# Designing a minibinder against a lytic transglycosylase

How can a small protein grip a surface that mixes oily and charged side chains? Burying nonpolar groups pays only if the shapes fit, and a charge stripped of water needs a partner. That is the problem posed by this mostly helical site on membrane-bound lytic murein transglycosylase F from Bacteroidota.

Target sequence, possibly a single domain: MIYQESRFLPEIKSWAGAQGLMQLMPETAKRFGVHDITSPQENIRGGIQFLKWLDSRLALRIDDPEERLKFILASYNVGLGHVLDAMRLAEKNGKNPKVWEDNVDFYLLNKSKPIYFNDPVVQFGYCRGEEPYLYVTEILDRYEHYKNLME

Starting binder, three helices and 66 residues: DEEEEEEEAAERFLRRLRERGESAEDVLEPLFSARRRRRRRSRRARRARQRFRMAVLLQAYLESLR

Structure prediction before any mutation:
């Protein structure tokens, strides 16, 4: 509803799905306290609350905080459901569902392929996995760089 | 270059969070308030800016856990 009440809604559908200051879907923005979608402060708070929620959900499955960041970022971009599907695919195919590189990231990337998005363990269907795959890589490269500047 | 500007901005914002105890909303607001109506940006430039913003947001979240 909030998504449809904004003049940004028609423009968002044209090139990336979710677009905007924090790239939040309308339901996610409302859920995390974004009442004015044009407010930078509300969007920043909502984004941090969404990260916190994702962290808490993924901590149930992935104990290593550094590894969990990769899953958090992918979930922020494409949705937790699709990342959970990729973890299910990894486990089914003899890979480690708690490890990102060369395990879960492969299945998320390839979730655009029918052999994978039609697999019985997949609950959220098709996604264009290249976007969340690159999102994780590009953001973590920046994050690690900035972290080192502060040290 | 643009990467050096991002580095300087990220360090400045994160020091305010860590050293001065300012809220994430106030520290990050200038980063997310930039007006973009004056110039169209390439899709590549828009993506890079979104990645930068998200990296700083992630760092702000992790600082809040301390």
């Amino acid at each position: 509803m909030i998504y449809q009440e904004s003049r940004f809604l028609p423009e968002i559908k044209s090139w990336a799905g979710a677009q905007g200051l924090m790239q939040l879907m309308p339901e996610t923005a409302k859920r995390f306290g974004v009442h004015d979608i044009t407010s930078p402060q509300e969007n920043i708070r909502g984004g941090i609350q969404f990260l916190k929620w994702l962290d808490s959900r993924l901590a149930l499955r992935i104990d290593d905080p550094e590894e969990r960041l990769k899953f958090i970022l992918a979930s922020y971009n494409v949705g937790l459901g699709h990342v959970l599907d990729a973890m299910r695919l990894a486990e089914k195919n003899g890979k480690n569902p708690k490890v990102w590189e060369d395990n879960v990231d492969f299945y998320l990337l390839n979730k655009s392929k029918p052999i994978y998005f039609n697999d019985p363990v997949v609950q959220f269907g098709y996604c264009r996995g290249e976007e969340p795959y690159l999102y994780v890589t590009e953001i973590l490269d920046r994050y690690e760089h900035y972290k080192n500047l502060m040290e | 270059d643009e990467e050096e500007e991002e580095e300087e901005a990220a360090e400045r914002f994160l020091r305010r969070l860590r050293e001065r105890g300012e809220s994430a909303e106030d520290v990050l607001e200038p980063l997310f308030s930039a007006r973009r109506r004056r110039r169209r940006r390439s899709r590549r430039a828009r993506r890079a800016r979104q990645r930068f913003r998200m990296a700083v947001l992630l760092q702000a979240y992790l600082e809040s856990l301390r």

Every structure here is computed, and effects on binding are judged from those models rather than measured. Each design is made from, and compared with, the running best, initially the starting binder. All substitutions are in the binder.

## L14E and R18Q

Problem: In binder helix 1, Leu14 lies against target Tyr146 and Met150, and Arg18 also meets Met150. What do glutamate and glutamine do here?

Solution: Predicted binding is far weaker, and no reliable complex emerges. Putting a charge against a nonpolar patch is a plausible cause, though R18Q may contribute.

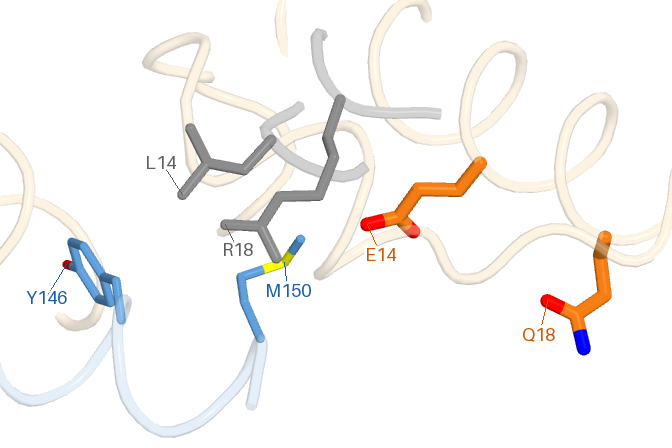
L14E and R18Q near target Tyr146 and Met150, with old side chains gray, new ones orange and target residues blue. Only one of the repeated predictions is pictured each time, with dashes for its possible hydrogen bonds; the text counts only contacts that most of the models share.

## E25G and L28I

Problem: In helix 2, Glu25 touches target Gln41 and forms a salt bridge with Arg45, while Leu28 rests on target Ile44. How do glycine and isoleucine compare?

Solution: Computed binding drops sharply, leaving the binder's placement uncertain. Glycine cannot make the salt bridge, and both replacements suit a helix less well.

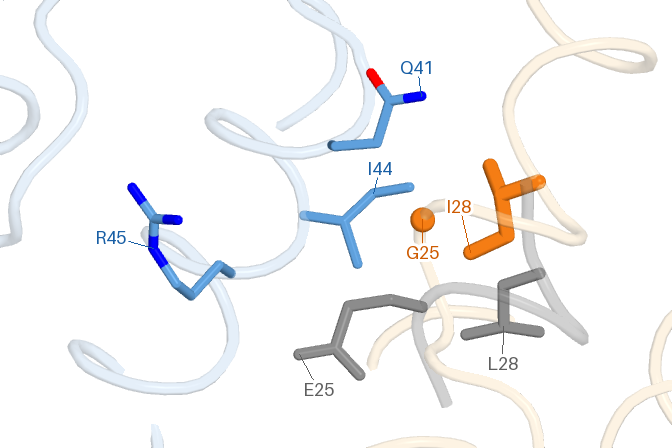
E25G and L28I beside target Gln41, Ile44 and Arg45.

## E7Q and E11G

Problem: Helix 1's Glu7 hydrogen-bonds to target His145, and Glu11 grazes target Leu149 and Met150. What follows from removing both charges?

Solution: The pair is predicted to be harmless, with no clear gain, so the running best stays. Gln7 lacks the hydrogen bond but lies against target His145 and Tyr146, while Gly11 makes no lasting contact. Neither charge appears essential.

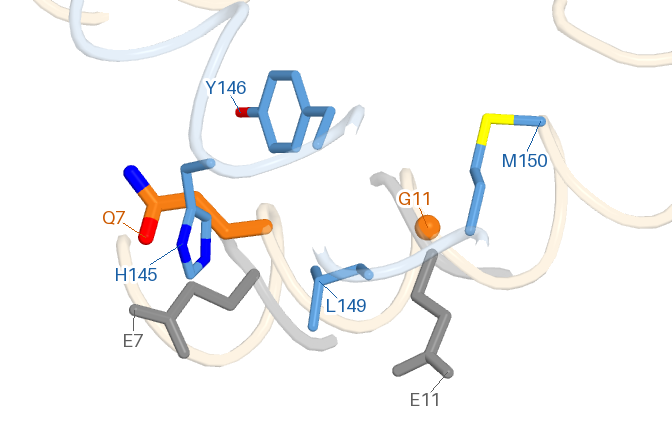
E7Q and E11G with target His145, Tyr146, Leu149 and Met150.

## L57Y and Q59D

Problem: In helix 3, Leu57 nestles among target Met22, Ile44, Gly47, Ile48 and Leu51, and Gln59 touches target Tyr143. How do tyrosine and aspartate fare?

Solution: The result is a large predicted loss, without a dependable binding arrangement. Tyrosine may overfill the leucine's pocket, and aspartate may destabilize the helix.

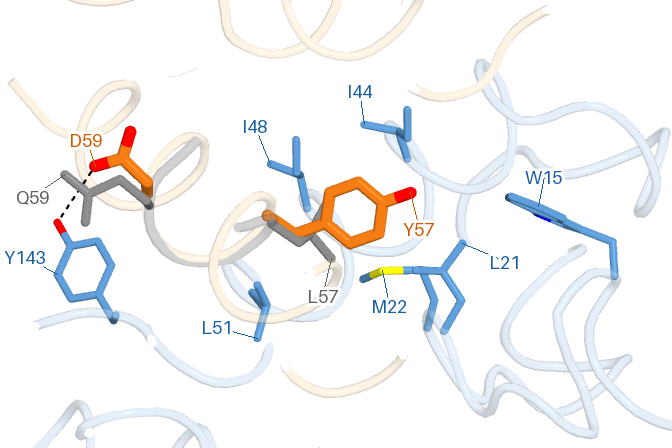
L57Y and Q59D among target Met22, Ile44, Ile48, Leu51 and Tyr143.

## E6L and M54V

Problem: Glu6 in helix 1 brushes target Arg142. Met54 in helix 3 reaches target Leu51, Leu73, Tyr76, Tyr135 and Ile139. What happens with leucine and valine, respectively?

Solution: This design is expected to reduce affinity greatly, and its position on the target is unresolved. Short, branched valine probably cannot fill methionine's pocket, although E6L is not tested separately.

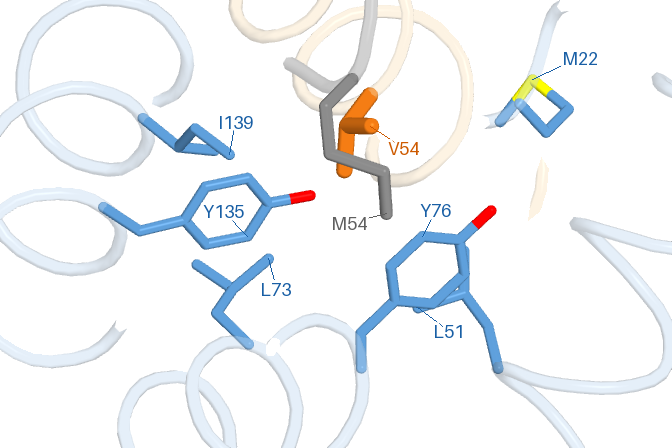
M54V amid target Leu51, Leu73, Tyr76, Tyr135 and Ile139.

## A24K and E25D

Problem: Helix 2's Ala24 sits just within reach of target Ile44 and Ile48, and Glu25 pairs with target Arg45. What about lysine and a shorter acid?

Solution: Computed binding falls steeply, and no convincing complex forms. Lysine may crowd the isoleucines, or aspartate may fall short of the arginine.

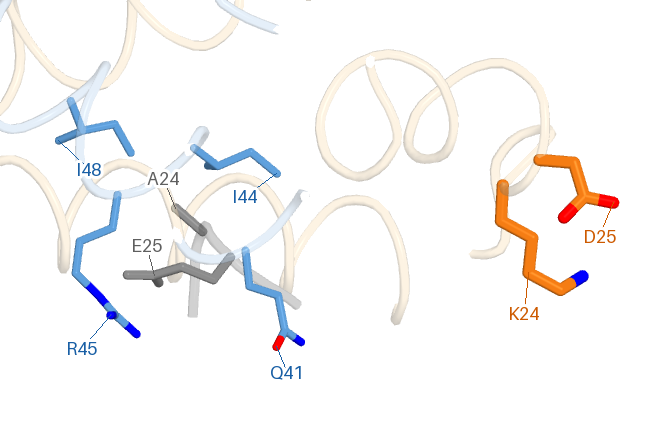
A24K and E25D facing target Gln41, Ile44, Arg45 and Ile48.

## R15G and L28S

Problem: Binder Arg15 leans on target Met150, and binder Leu28 on target Ile44. What is the effect of shrinking them to glycine and serine?

Solution: Together they are predicted to be very harmful, with no trustworthy pose. Both remove packing surface, and glycine may also loosen helix 1.

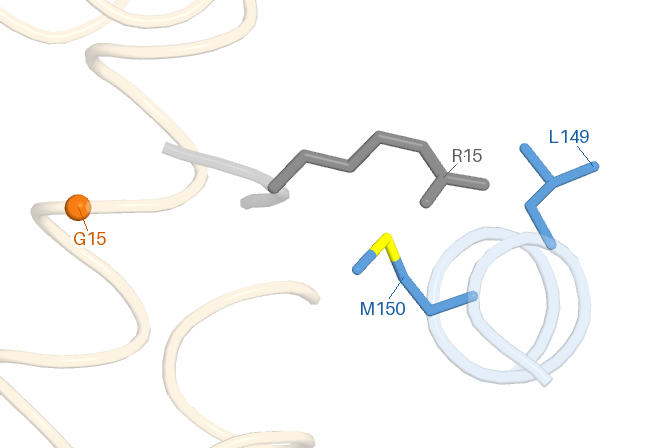
R15G next to target Leu149 and Met150.

## L14F and L62M

Problem: Binder Leu14 contacts target Tyr146 and Met150, while helix 3's Leu62 contacts target Leu69 and Tyr143. How do phenylalanine and methionine, also nonpolar, compare?

Solution: Predicted binding is weaker. Met62 keeps the same partners, but Phe14 retains only Met150, and binder Met54 loses target Tyr135. Shape seems to matter as well as oiliness.

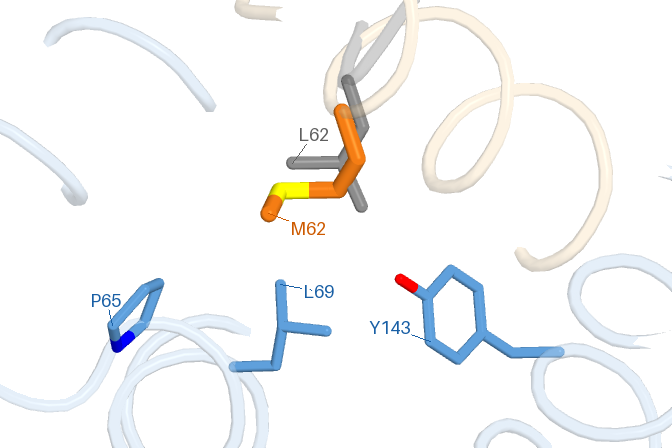
L62M with target Pro65, Leu69 and Tyr143.

## R51W and L57R

Problem: Helix 3's Arg51 lies along target Tyr135, Ile139 and Arg142 and forms a salt bridge with Glu138. Leu57 fills its nonpolar pocket. What if they become tryptophan and arginine?

Solution: A large loss is predicted, and the binder finds no well-defined position. Tryptophan gives up the salt bridge, while arginine would bury a charge among oily residues. Either could be responsible.

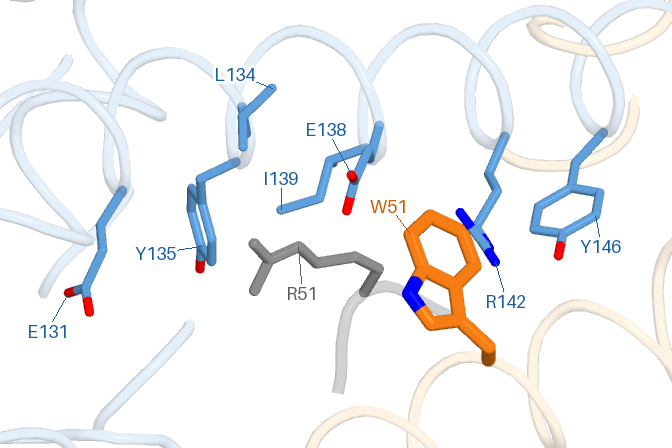
R51W near target Glu131, Tyr135, Glu138, Ile139 and Arg142.

## R18L and A48Q

Problem: Binder Arg18 rests on target Met150, and helix 3's Ala48 skims target Arg142. What do leucine and glutamine bring?

Solution: Computed binding goes down. Leu18 still touches Met150 and Gln48 hydrogen-bonds to Arg142, but binder Glu29 loses target Gln41 and binder Leu57 loses target Ile44. Those distant losses may outweigh the new bond.

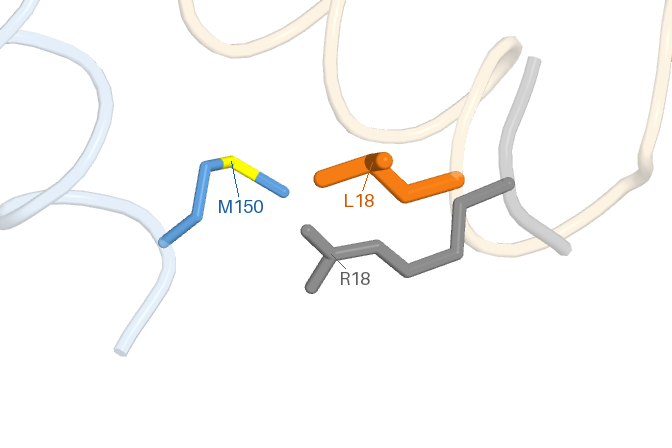
R18L beside target Met150.

## E29A and R40P

Problem: Helix 2's Glu29 touches target Gln41, whereas binder Arg40 sits in a loop with no persistent target contact. How do alanine and proline affect things?

Solution: The pair is expected to enhance affinity and becomes the running best. Ala29 still meets Gln41, and the new proline stays clear of the target. Binder Glu25 gains target Ile44, while binder Arg51 loses target Arg142. Alanine may let helix 2 settle closer, or proline may stiffen the loop.

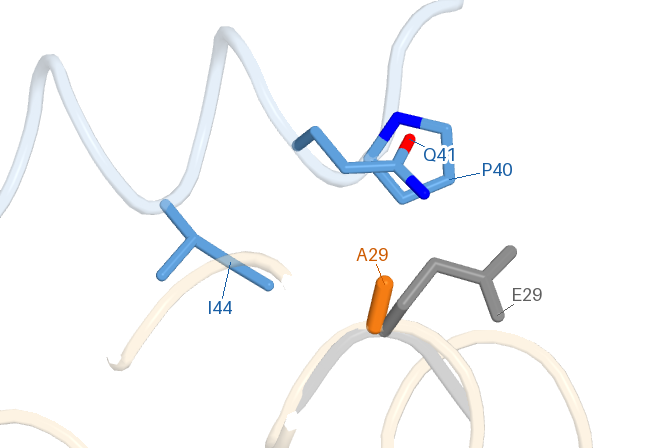
E29A facing target Pro40, Gln41 and Ile44.

## F52S and Y61F

Problem: In helix 3, Phe52 lies against target Tyr146. Tyr61 contacts target Leu51 and Lys52 and hydrogen-bonds to Asp55. What changes with serine and phenylalanine, respectively?

Solution: This is a predicted loss. Ser52 trades Tyr146 for a hydrogen bond to target Arg142. Phe61 adds target Ile48 but has no hydroxyl for Asp55. The new contacts apparently fail to replace the old.

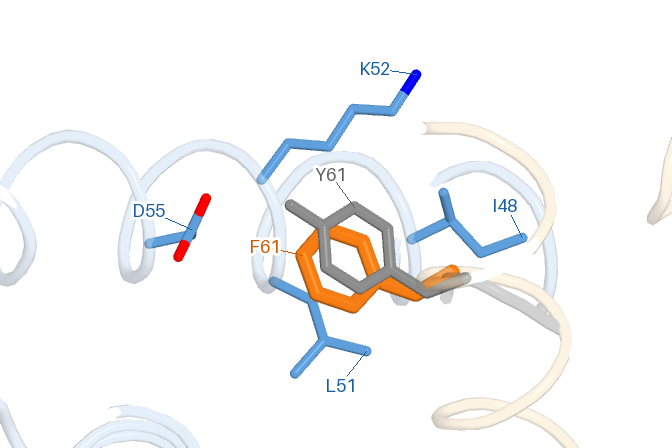
Y61F with target Ile48, Leu51, Lys52 and Asp55.

## L57I and Q59K

Problem: Binder Leu57 spans a pocket from target Met22 to Leu51, and binder Gln59 meets target Tyr143. What do isoleucine and lysine do?

Solution: They are expected to reduce affinity. Lys59 keeps Tyr143, but Ile57 loses target Gly47 and Leu51, and binder Arg15 lets go of target Leu149 and Met150. Isoleucine's earlier branching may fit the pocket less well, though lysine could share the blame.

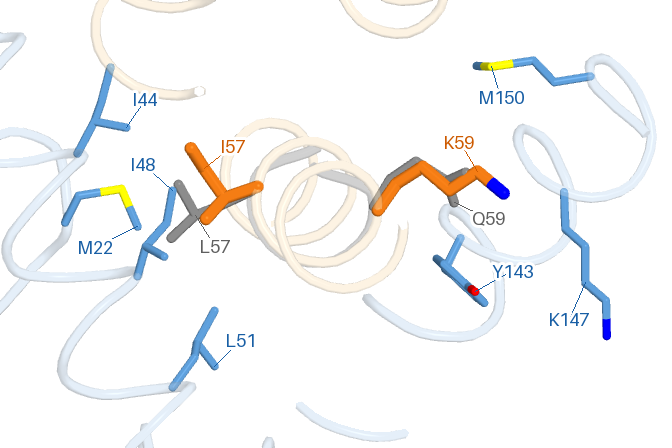
L57I and Q59K among target Met22, Ile44, Ile48, Leu51, Tyr143 and Lys147.

## D26E and A29E

Problem: In helix 2, Asp26 only brushes target Gln41, and Ala29 sits against it. What happens when both become glutamate?

Solution: Predicted binding weakens. Glu26 has no stable contact, Glu29 touches target Pro40 and Gln41, and binder Glu25 loses target Ile44. This partly reverses the E29A and R40P design and suggests that position 29 prefers a small residue, although D26E clouds the comparison.

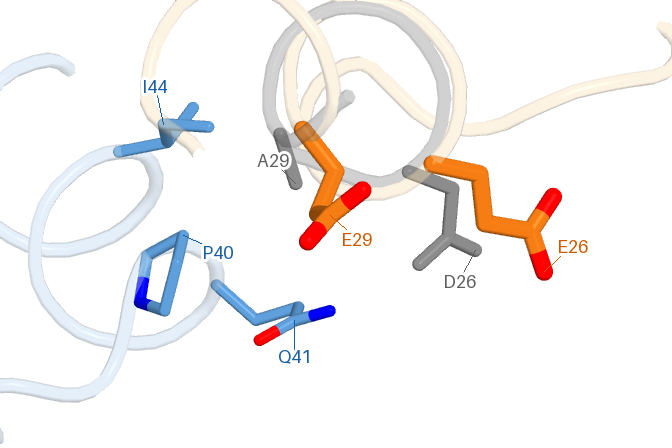
D26E and A29E near target Pro40, Gln41 and Ile44.

## A10S and R53E

Problem: Helix 1's Ala10 rests on target Tyr146, and helix 3's Arg53 grazes target Leu21 and Met22. How do serine and glutamate fare?

Solution: The combination is predicted to be harmful. Ser10 hardly reaches Tyr146, and Glu53 only skims Leu21. Binder Glu7 and Glu11 gain polar contacts, but binder Arg15 and Arg18 lose hydrogen bonds to the target backbone at Leu149 and Met150. Helix 1 may have shifted.

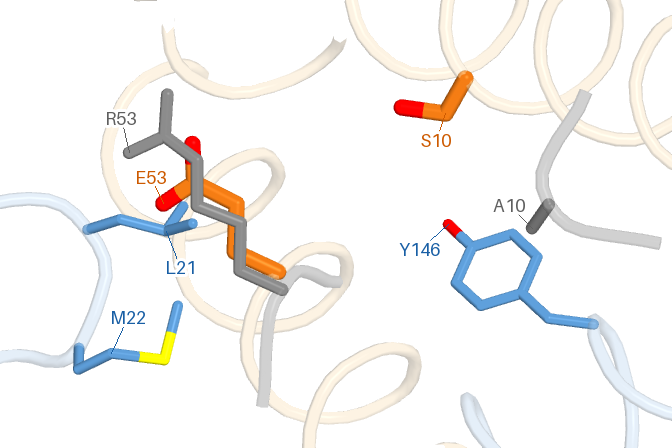
A10S and R53E with target Leu21, Met22 and Tyr146.

## E3R and R36Q

Problem: Helix 1's Glu3 forms a salt bridge with target Arg142, and helix 2's Arg36 has no regular target partner. What follows from arginine at 3 and glutamine at 36?

Solution: Computed binding goes up, making this the running best. Arg3 pairs with target Asp141, despite lying near the like-charged Arg142, while binder Glu6 takes over the bridge to Arg142. Binder Arg51 regains Arg142, and binder Phe32 gains target Leu21. The extra charge pairing may explain the gain, but Gln36, still away from the target, could help indirectly.

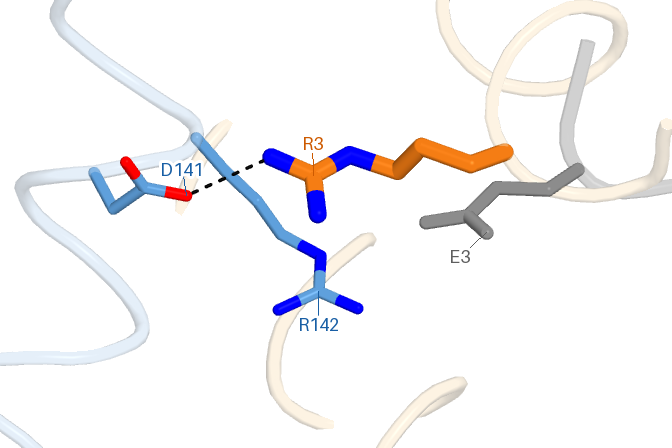
E3R beside target Asp141 and Arg142.

## What the target wants from a binder

The best design overall carries E3R, E29A, R36Q and R40P. Its complex is modelled with confidence, and its predicted binding is far stronger than the starting binder's.

Final sequence: DEREEEEEAAERFLRRLRERGESAEDVLAPLFSARQRRRPRSRRARRARQRFRMAVLLQAYLESLR

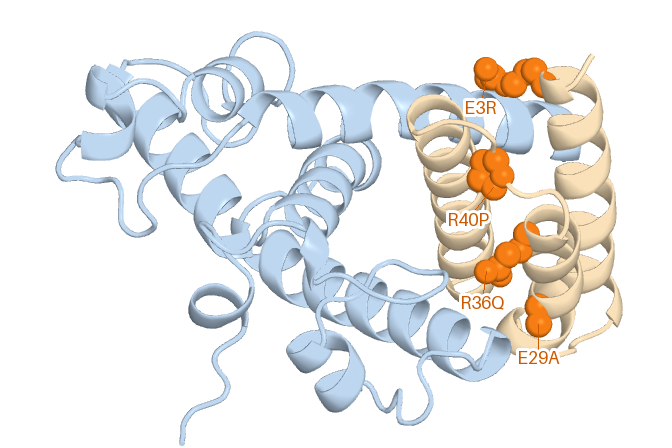
The final complex, with the target pale blue, the binder pale orange and side chains that differ from the start as orange spheres.

Because substitutions come in pairs, single-position preferences remain inferences. The predictions favor a closely fitted nonpolar core on binder helix 3: long, flexible Met54 reaching target Leu73 and Tyr76, Leu57 between target Met22 and Leu51, and Leu58 and Leu62 against target Tyr143. On the flanks, binder Ala10 and Phe52 cover target Tyr146, binder Leu14 meets target Met150, and binder Leu28 and Phe32 cover target Ile44.

Around that core, the models favor matched polar partners: binder Arg3 with target Asp141, Glu6 with Arg142, Glu25 with Arg45, Arg51 with Glu131 and Glu138, and Tyr61 with Asp55. Binder Arg15 and Arg18 hydrogen-bond to the target backbone, and a small residue seems to suit position 29.

The predictions argue against charges on the nonpolar patches, shortened packing side chains and any reshaping of Leu57. Both predicted gains come from changes at the edge of the interface or away from it, with the core residues left in place.